Side-chain replacements in a minibinder against a bacterial VOC domain-containing protein

The target was a bacterial VOC domain-containing protein, possibly a single domain of it. Its binding site consisted of a β-strand available for backbone pairing, a largely hydrophobic surface beside that strand, and several neighboring loops.

Target sequence: MINRQMYVLAVQDLQLSSDYYRDVLGFTIREIGDDGWRVFEREGCQIMAGHCPNSTPAAELGDHSYFAYLMVDNAEVYYLEFNDKNVDVIKHLNDEPWGMREFAIRTIDGHRIMIGQEL

Starting sequence of the 75-residue binder: GEDELIEVGKEGLEEALDLADKNPNIKVPAVTLTVVEDDDGDETVYVTANIVRINEDDGSSSFLTILLFTYKLSN

Predicted structure:
């Protein structure tokens, strides 16, 4: 990672989101001393999720629910892993004219993530 | 450290949700904390939101990245 970033999301059911990120997306879930918040970590990616049951679900934002571009060393490894886990792949892995090999997923919370590698 | 970054994140999301609550034509999918180290080793957190603004007259959308605030991390 060249830049250090943390994403902060509102989710409607923090435990459900935590289970999904751990069991489906392969993140480690870290408790931080506040029952309403957790940090999801995988490699260089840090996501902080807050339990906000009254917030607008990301699914209602449609294409506007992207929050992250995750730069990885091998996009195909993640693409195959996520397909094996039946993740909702909304953009299939493709080599783009702007020099990236990338795909996109949608989480059970409705947030969207782009995952890509430099060619 | 990290405890400080976490508290900045809580404040950032609270501010973004308040913005969306007070402005029904604005949606905020997430907040991003970007930690930038300067040449002297000082770290500043840039707290940004990628917002969607919906035009009330015709329902069209525009995208903005706004800076909510900055925070200088302690050593």
């Amino acid at each position: 990672m060249i830049n250090r970033q943390m994403y902060v999301l509102a989710v409607q059911d923090l435990q459900l989101s935590s289970d999904y990120y751990r069991d489906v997306l392969g993140f480690t879930i870290r408790e931080i001393g506040d029952d309403g918040w957790r940090v999801f970590e995988r490699e260089g990616c840090q996501i902080m999720a807050g339990h906000c049951p009254n917030s607008t679900p990301a699914a209602e934002l449609g294409d506007h629910s992207y929050f992250a571009y995750l730069m990885v060393d091998n996009a195909e490894v993640y693409y195959l892993e996520f397909n094996d886990k039946n993740v909702d792949v909304i953009k299939h892995l493709n080599d783009e004219p702007w020099g990236m090999r990338e795909f996109a997923i949608r989480t059970i919370d409705g947030h969207r993530i782009m995952i890509g590698q430099e060619l | 450290g990290e405890d400080e970054l976490i508290e900045v994140g809580k404040e950032g999301l609270e501010e973004a949700l308040d913005l969306a609550d007070k402005n029904p034509n604005i949606k905020v999918p997430a907040v991003t904390l970007t930690v930038v180290e300067d040449d002297d080793g000082d770290e500043t957190v840039y707290v940004t939101a990628n917002i969607v603004r919906i035009n009330e007259d015709d329902g069209s959308s525009s995208f903005l990245t706004i800076l909510l605030f900055t925070y200088k991390l302690s050593n």

All structures and outcomes described here were predicted by a model, and none was measured in an experiment.

In the starting design, the binder's first strand paired with the target, the backbones of V31, L33 and V35 forming hydrogen bonds with target V8, M6 and R4, respectively. The binder's first helix laid L5, I6, L13 and L17 against the adjacent surface, while its E2 and K10 formed salt bridges with target R30 and D34. Each mutant was made from, and compared with, the best design so far, called the template.

(1) K10Y with A30S was computed to be strongly unfavorable. On the helix, tyrosine kept the lysine's contacts with target W37 and M48 but gave up the salt bridge to D34. On the first strand, alanine had rested against target F67, which serine only grazed. Losing either the charge pair or the small nonpolar contact could have been responsible.

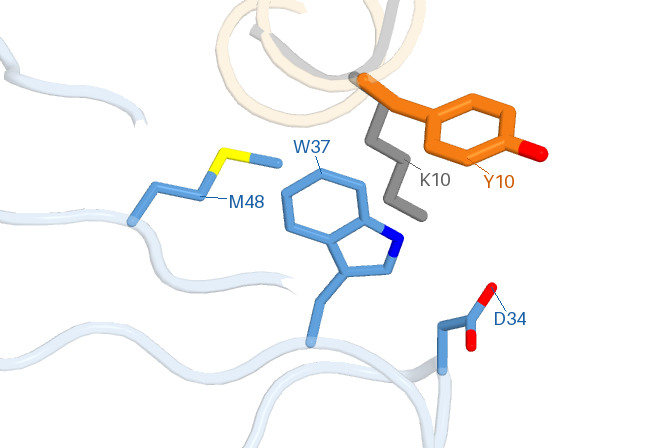
Binder replacement K10Y beside target D34, W37 and M48, with the old side chain in gray, the new one in orange and target residues in blue. In every panel, a dashed line is a polar contact in that particular model; the text counts only contacts that most of the models share.

(2) F63I, in the binder's third strand, left predicted affinity about the same. Phenylalanine had lain against target H64, whereas the smaller isoleucine hardly reached it, which suggested that this ring contact contributed little. The template was kept.

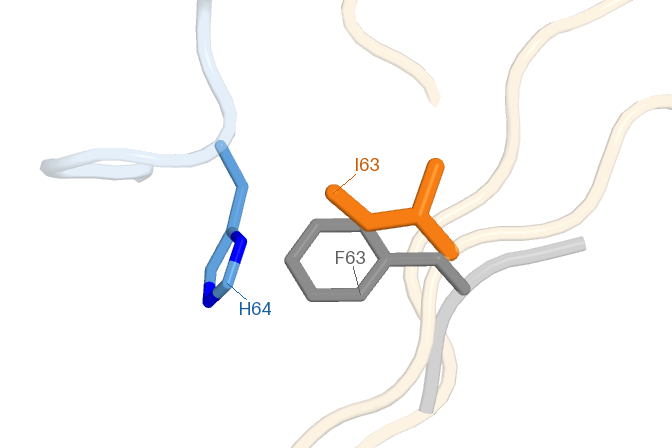
Binder replacement F63I beside target H64.

(3) L33M with S61E came out level with the template in the prediction. Methionine, another flexible hydrophobic residue, preserved the backbone bond to target M6 and the packing against M6 and V8. In the third strand, glutamate turned a marginal contact with target H64 into a hydrogen bond, while binder K10 lost contact with target M48. With no net benefit, neither replacement was retained.

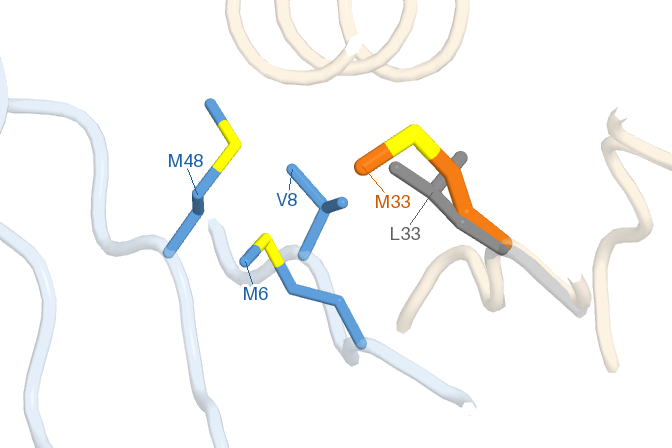
Binder replacement L33M with target M6, V8 and M48.

(4) With L13R, predicted affinity fell sharply. Leucine had reached from the helix into a patch formed by target V8, L9, A10 and W37. Arginine kept V8 and W37 but exchanged the others for G50 and C52, hydrogen bonding to the G50 backbone. Binder L17 and L33 also lost packing, and P29 lost its bond to target H111. A long, charged side chain apparently suited this nonpolar patch poorly.

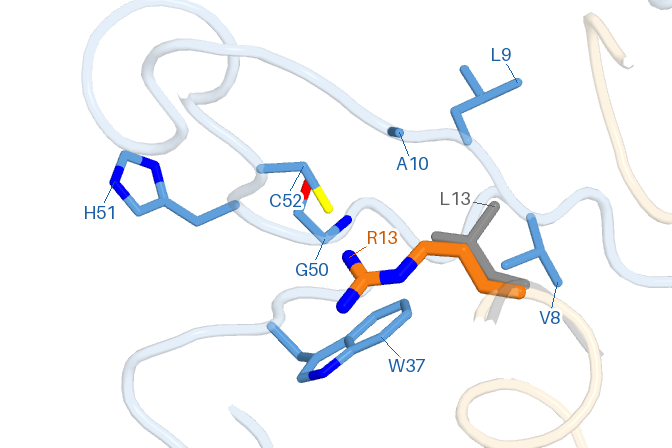
Binder replacement L13R among target V8, L9, A10, W37, G50 and C52.

(5) The mutant carrying L5I and L13I was expected to be a weaker binder. At position 5, packing against target M6 dwindled to a glancing contact, and position 13 retained target V8 and W37 but lost L9 and A10. Binder K10 and F63 also shed contacts. Isoleucine is hydrophobic like leucine but branches nearer the backbone, so shape was the likely problem at one or both helix positions.

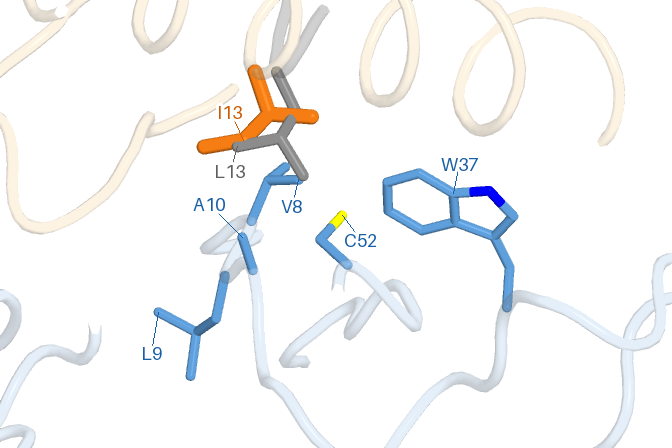
Binder replacement L13I among target V8, L9, A10, W37 and C52.

(6) L5E with K10I came out far behind in the prediction. The first replacement put a charge where leucine had met target M6, and the second removed the lysine that paired with target D34. The model could not place this mutant reliably on the target, so its contacts offered no explanation, although either change could plausibly have unsettled the helix.

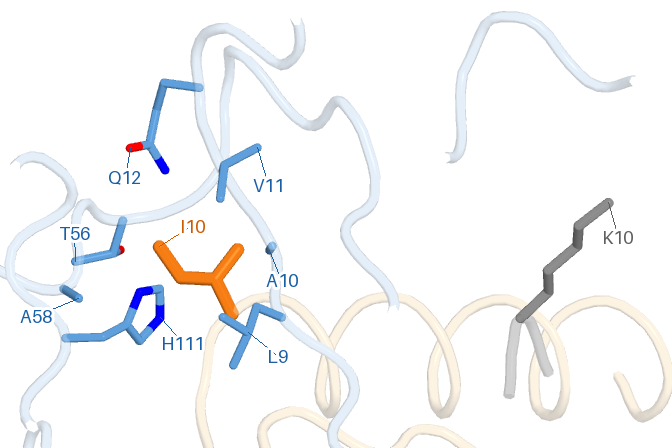
Binder replacement K10I, laid onto the template's pose, with target L9, A10, V11, Q12, T56, A58 and H111.

(7) V28L with V31P, both in the first strand, was computed to be highly unfavorable. V28 had only brushed target L61, but V31 had both packed against target V8 and paired with its backbone. No dependable binding arrangement emerged for the mutant. Proline lacks an amide hydrogen and tends to distort strands, making it the likelier cause, though it was not tested alone.

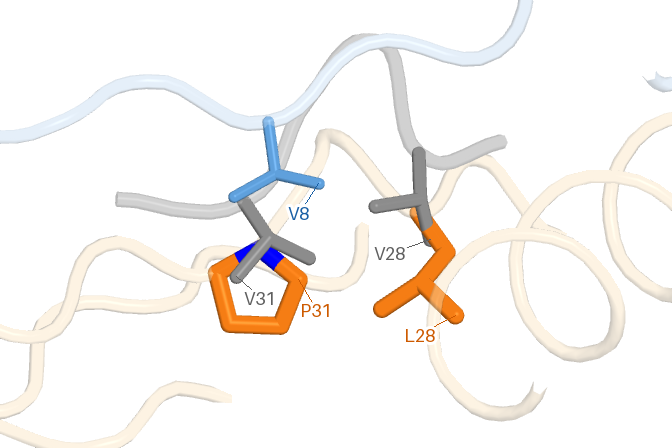
Binder replacements V31P and V28L, laid onto the template's pose, with target V8.

(8) For L5F with V35D, predicted affinity fell steeply. In the template, L5 had contacted target M6 and V35 had paired with target R4, but the mutant's position on the target was uncertain. A bulky ring might have crowded the helix face, or aspartate, a poor strand former, might have loosened the pairing despite the nearby arginine.

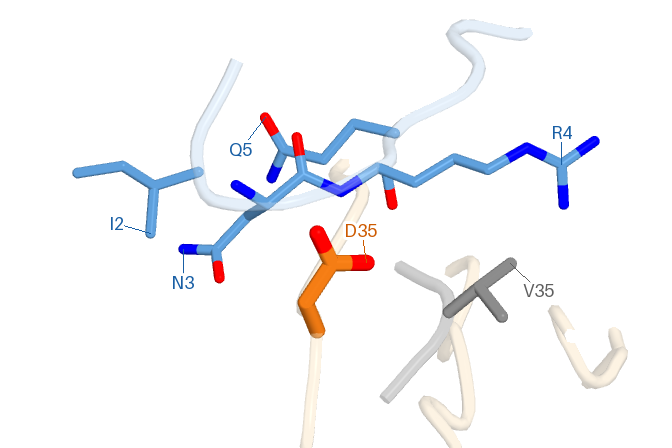
Binder replacement V35D, laid onto the template's pose, with target I2, N3, R4 and Q5.

(9) G1S with E2D made no appreciable difference to predicted affinity. Neither residue at the binder's N-terminus made a lasting target contact. At the start of the helix, aspartate kept the salt bridge to target R30 and no longer lay close to the like charge of target E41. Relieving that possible repulsion brought no evident gain, and the template stayed unchanged.

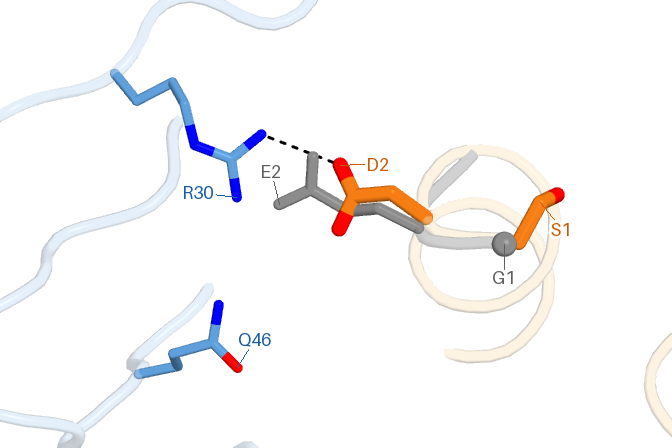
Binder replacements E2D and G1S with target R30 and Q46.

(10) T34I was computed to be roughly neutral and was not carried forward. This first-strand threonine had hydrogen bonded to target Q5, whereas isoleucine only skimmed R4 and Q5. Elsewhere, binder S61 gained contact with target H64 and binder L17 lost target A10. The side-chain hydrogen bond appeared dispensable.

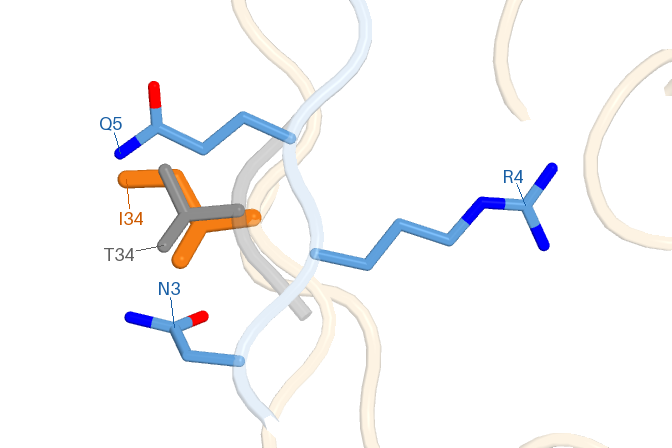
Binder replacement T34I beside target N3, R4 and Q5.

(11) I6F with F63Q came out ahead in the prediction. On the helix, isoleucine had touched target I32 and M48; phenylalanine kept both and extended to M6 and V39. Glutamine at position 63 largely withdrew from target H64 as binder S61 gained contact with it, and binder L33 lost target V8. Fuller coverage of a hydrophobic surface by F6 was the most plausible explanation, although neither replacement was isolated. Both passed into the new template.

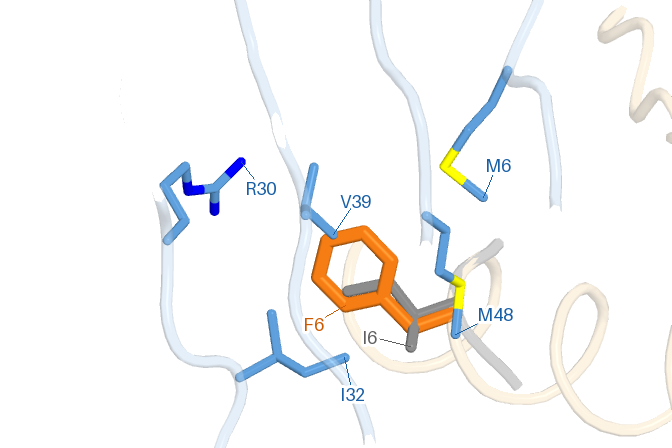
Binder replacement I6F among target M6, R30, I32, V39 and M48.

(12) The L13V mutant was expected to be a much weaker binder. Valine still met target V8 and W37 but no longer reached L9 or A10, and binder L17 also lost A10. This single replacement echoed the contact losses seen with isoleucine, suggesting that position 13 needed leucine's reach and shape as well as its nonpolar character.

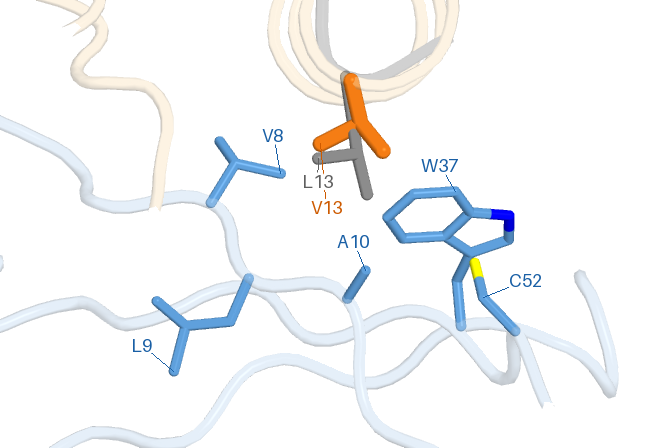
Binder replacement L13V among target V8, L9, A10, W37 and C52.

(13) With L17E and E43R, predicted affinity fell. The helix leucine had covered target A10, whereas glutamate made only faint contact with A10 and S55. In the second strand, reversing the charge at position 43 removed a salt bridge that this template made with target R4. Binder E2 picked up a bridge to R4, but V35 lost its packing there and P29 lost its bond to target H111. Either replacement could have contributed.

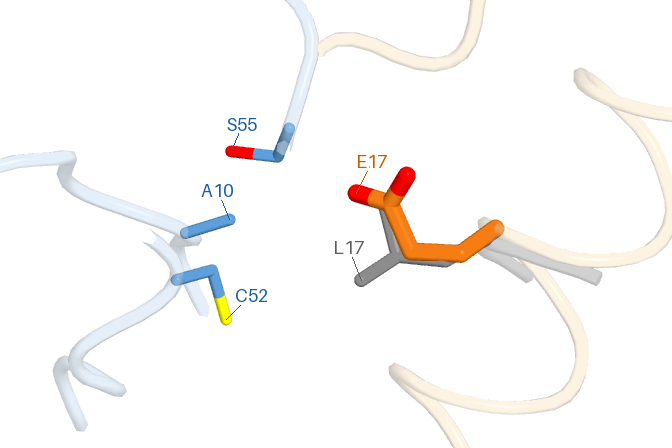
Binder replacement L17E near target A10, C52 and S55.

(14) L33Q was computed to be unfavorable. Glutamine preserved the backbone bond to target M6, but its side chain packed against V8 instead of M6. Binder V31 gained contact with V8, while T32 and S61 lost target Q5 and H64, respectively. Since methionine had been tolerated here, the probable cost lay in placing a polar amide among hydrophobic side chains.

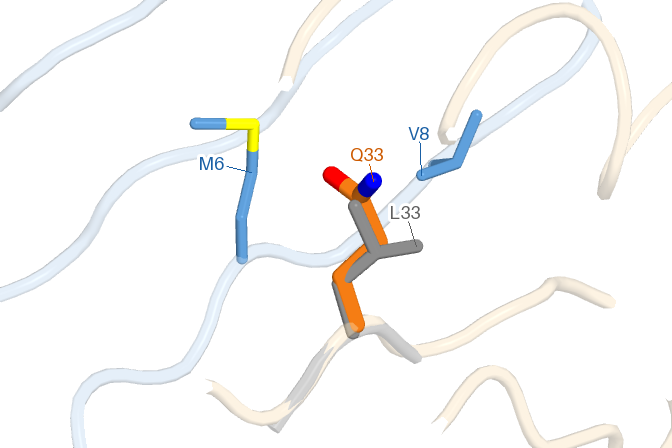
Binder replacement L33Q beside target M6 and V8.

(15) With P29V, predicted affinity rose. Valine kept the contact with target S65 and the backbone hydrogen bond to H111, though it lost L61. Further contacts appeared between binder F6 and target R30, binder K27 and target T56, and binder V31 and target V8. Valine favors strand geometry far more than proline does, so it may have helped the first strand and its surroundings settle against the target. This mutant became the template.

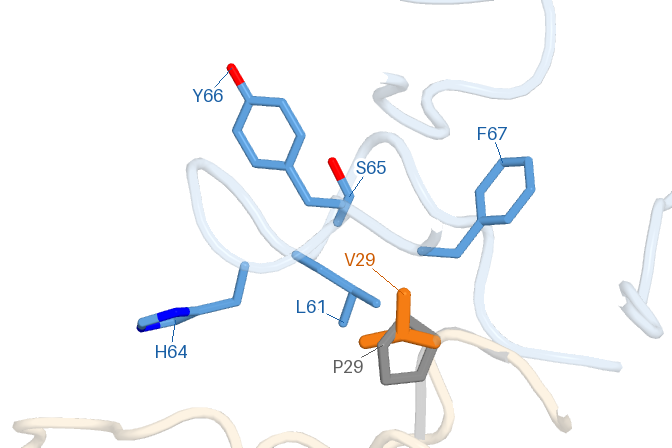
Binder replacement P29V with target L61, H64, S65, Y66 and F67.

(16) L13W with L33N came out far behind in the prediction. Tryptophan kept leucine's contacts with target V8, A10 and W37 and added L9, while asparagine kept both the backbone bond and the packing with target M6. These local contacts did not explain the result. Farther away, binder V29 and Q63 gained interactions, but the links from binder F6, K27 and V29 to target R30, T56 and H111 disappeared. Excess bulk at position 13, polarity at position 33, or both may have shifted the fit.

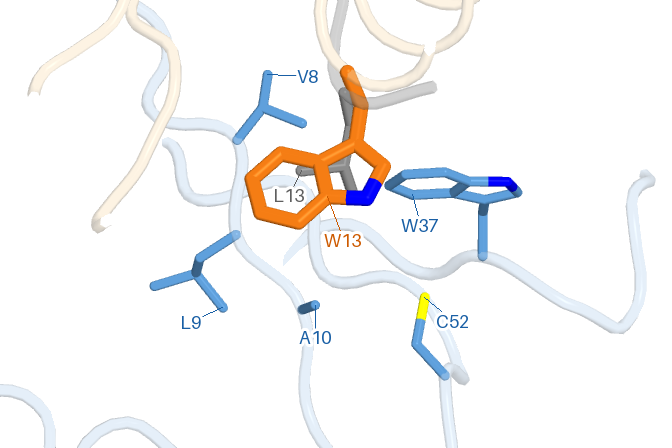
Binder replacement L13W among target V8, L9, A10, W37 and C52.

(17) The mutant with E2D and V35R was expected to bind about as well as the template, and was not adopted. Aspartate again preserved the salt bridge to target R30. Arginine maintained the backbone bond to target R4, although valine's packing gave way to a close approach of like charges. Backbone pairing therefore seemed to matter more here than side-chain packing.

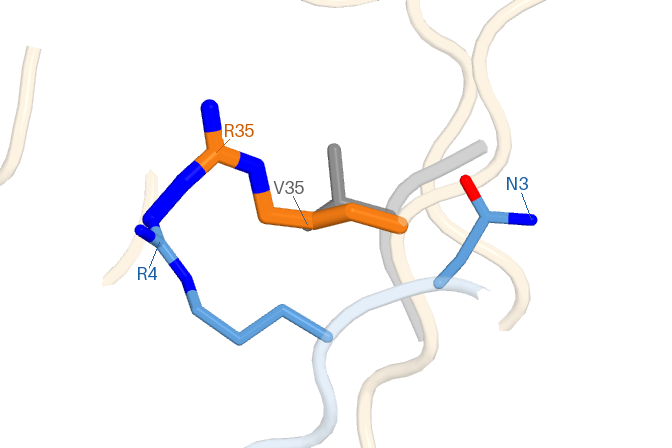
Binder replacement V35R beside target N3 and R4.

The best design overall was mutant 15, which carried I6F, P29V and F63Q. It came out far ahead of the starting design in the prediction, and its interface was modelled with confidence. In that final model, binder N50 and Q63 also hydrogen bonded to the backbone of target Y66, and binder S61 to target H64.

Final sequence: GEDELFEVGKEGLEEALDLADKNPNIKVVAVTLTVVEDDDGDETVYVTANIVRINEDDGSSSQLTILLFTYKLSN

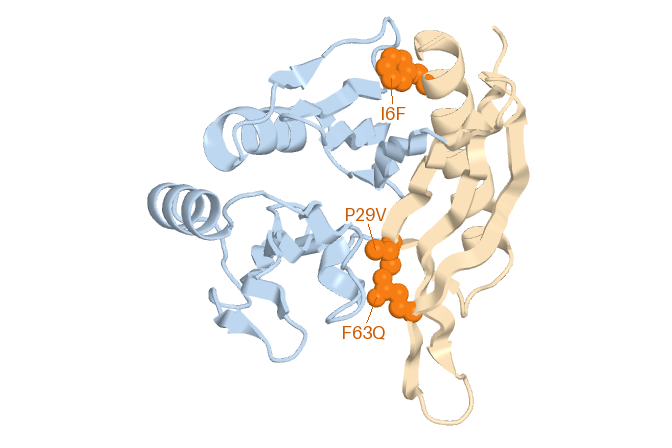
The whole final complex, with the target in pale blue, the binder in pale orange and the side chains of I6F, P29V and F63Q as orange spheres.

Taken together, the predictions favored a binder that paired a strand with target R4, M6 and V8 and covered the neighboring hydrophobic surface with a helix. On the binder's strand, positions 31, 33 and 35 carried the backbone bonds. Valine was preferred to proline at position 29, and position 33 was best served by a nonpolar side chain such as leucine or methionine. On the helix, the clearest preference was for leucine at position 13, against target V8, A10 and W37. Paired replacements gave less direct support for phenylalanine at position 6, leucines at 5 and 17, and a lysine at 10 facing target D34.

Binder positions 2, 34, 61 and 63 tolerated the replacements tried, and position 35 accepted arginine. The predictions argued against a shorter or charged residue at position 13 and a polar amide at 33. Less certainly, they also argued against tryptophan at 13, acidic residues on the hydrophobic helix face, and poor strand formers such as proline or aspartate at the backbone-paired positions.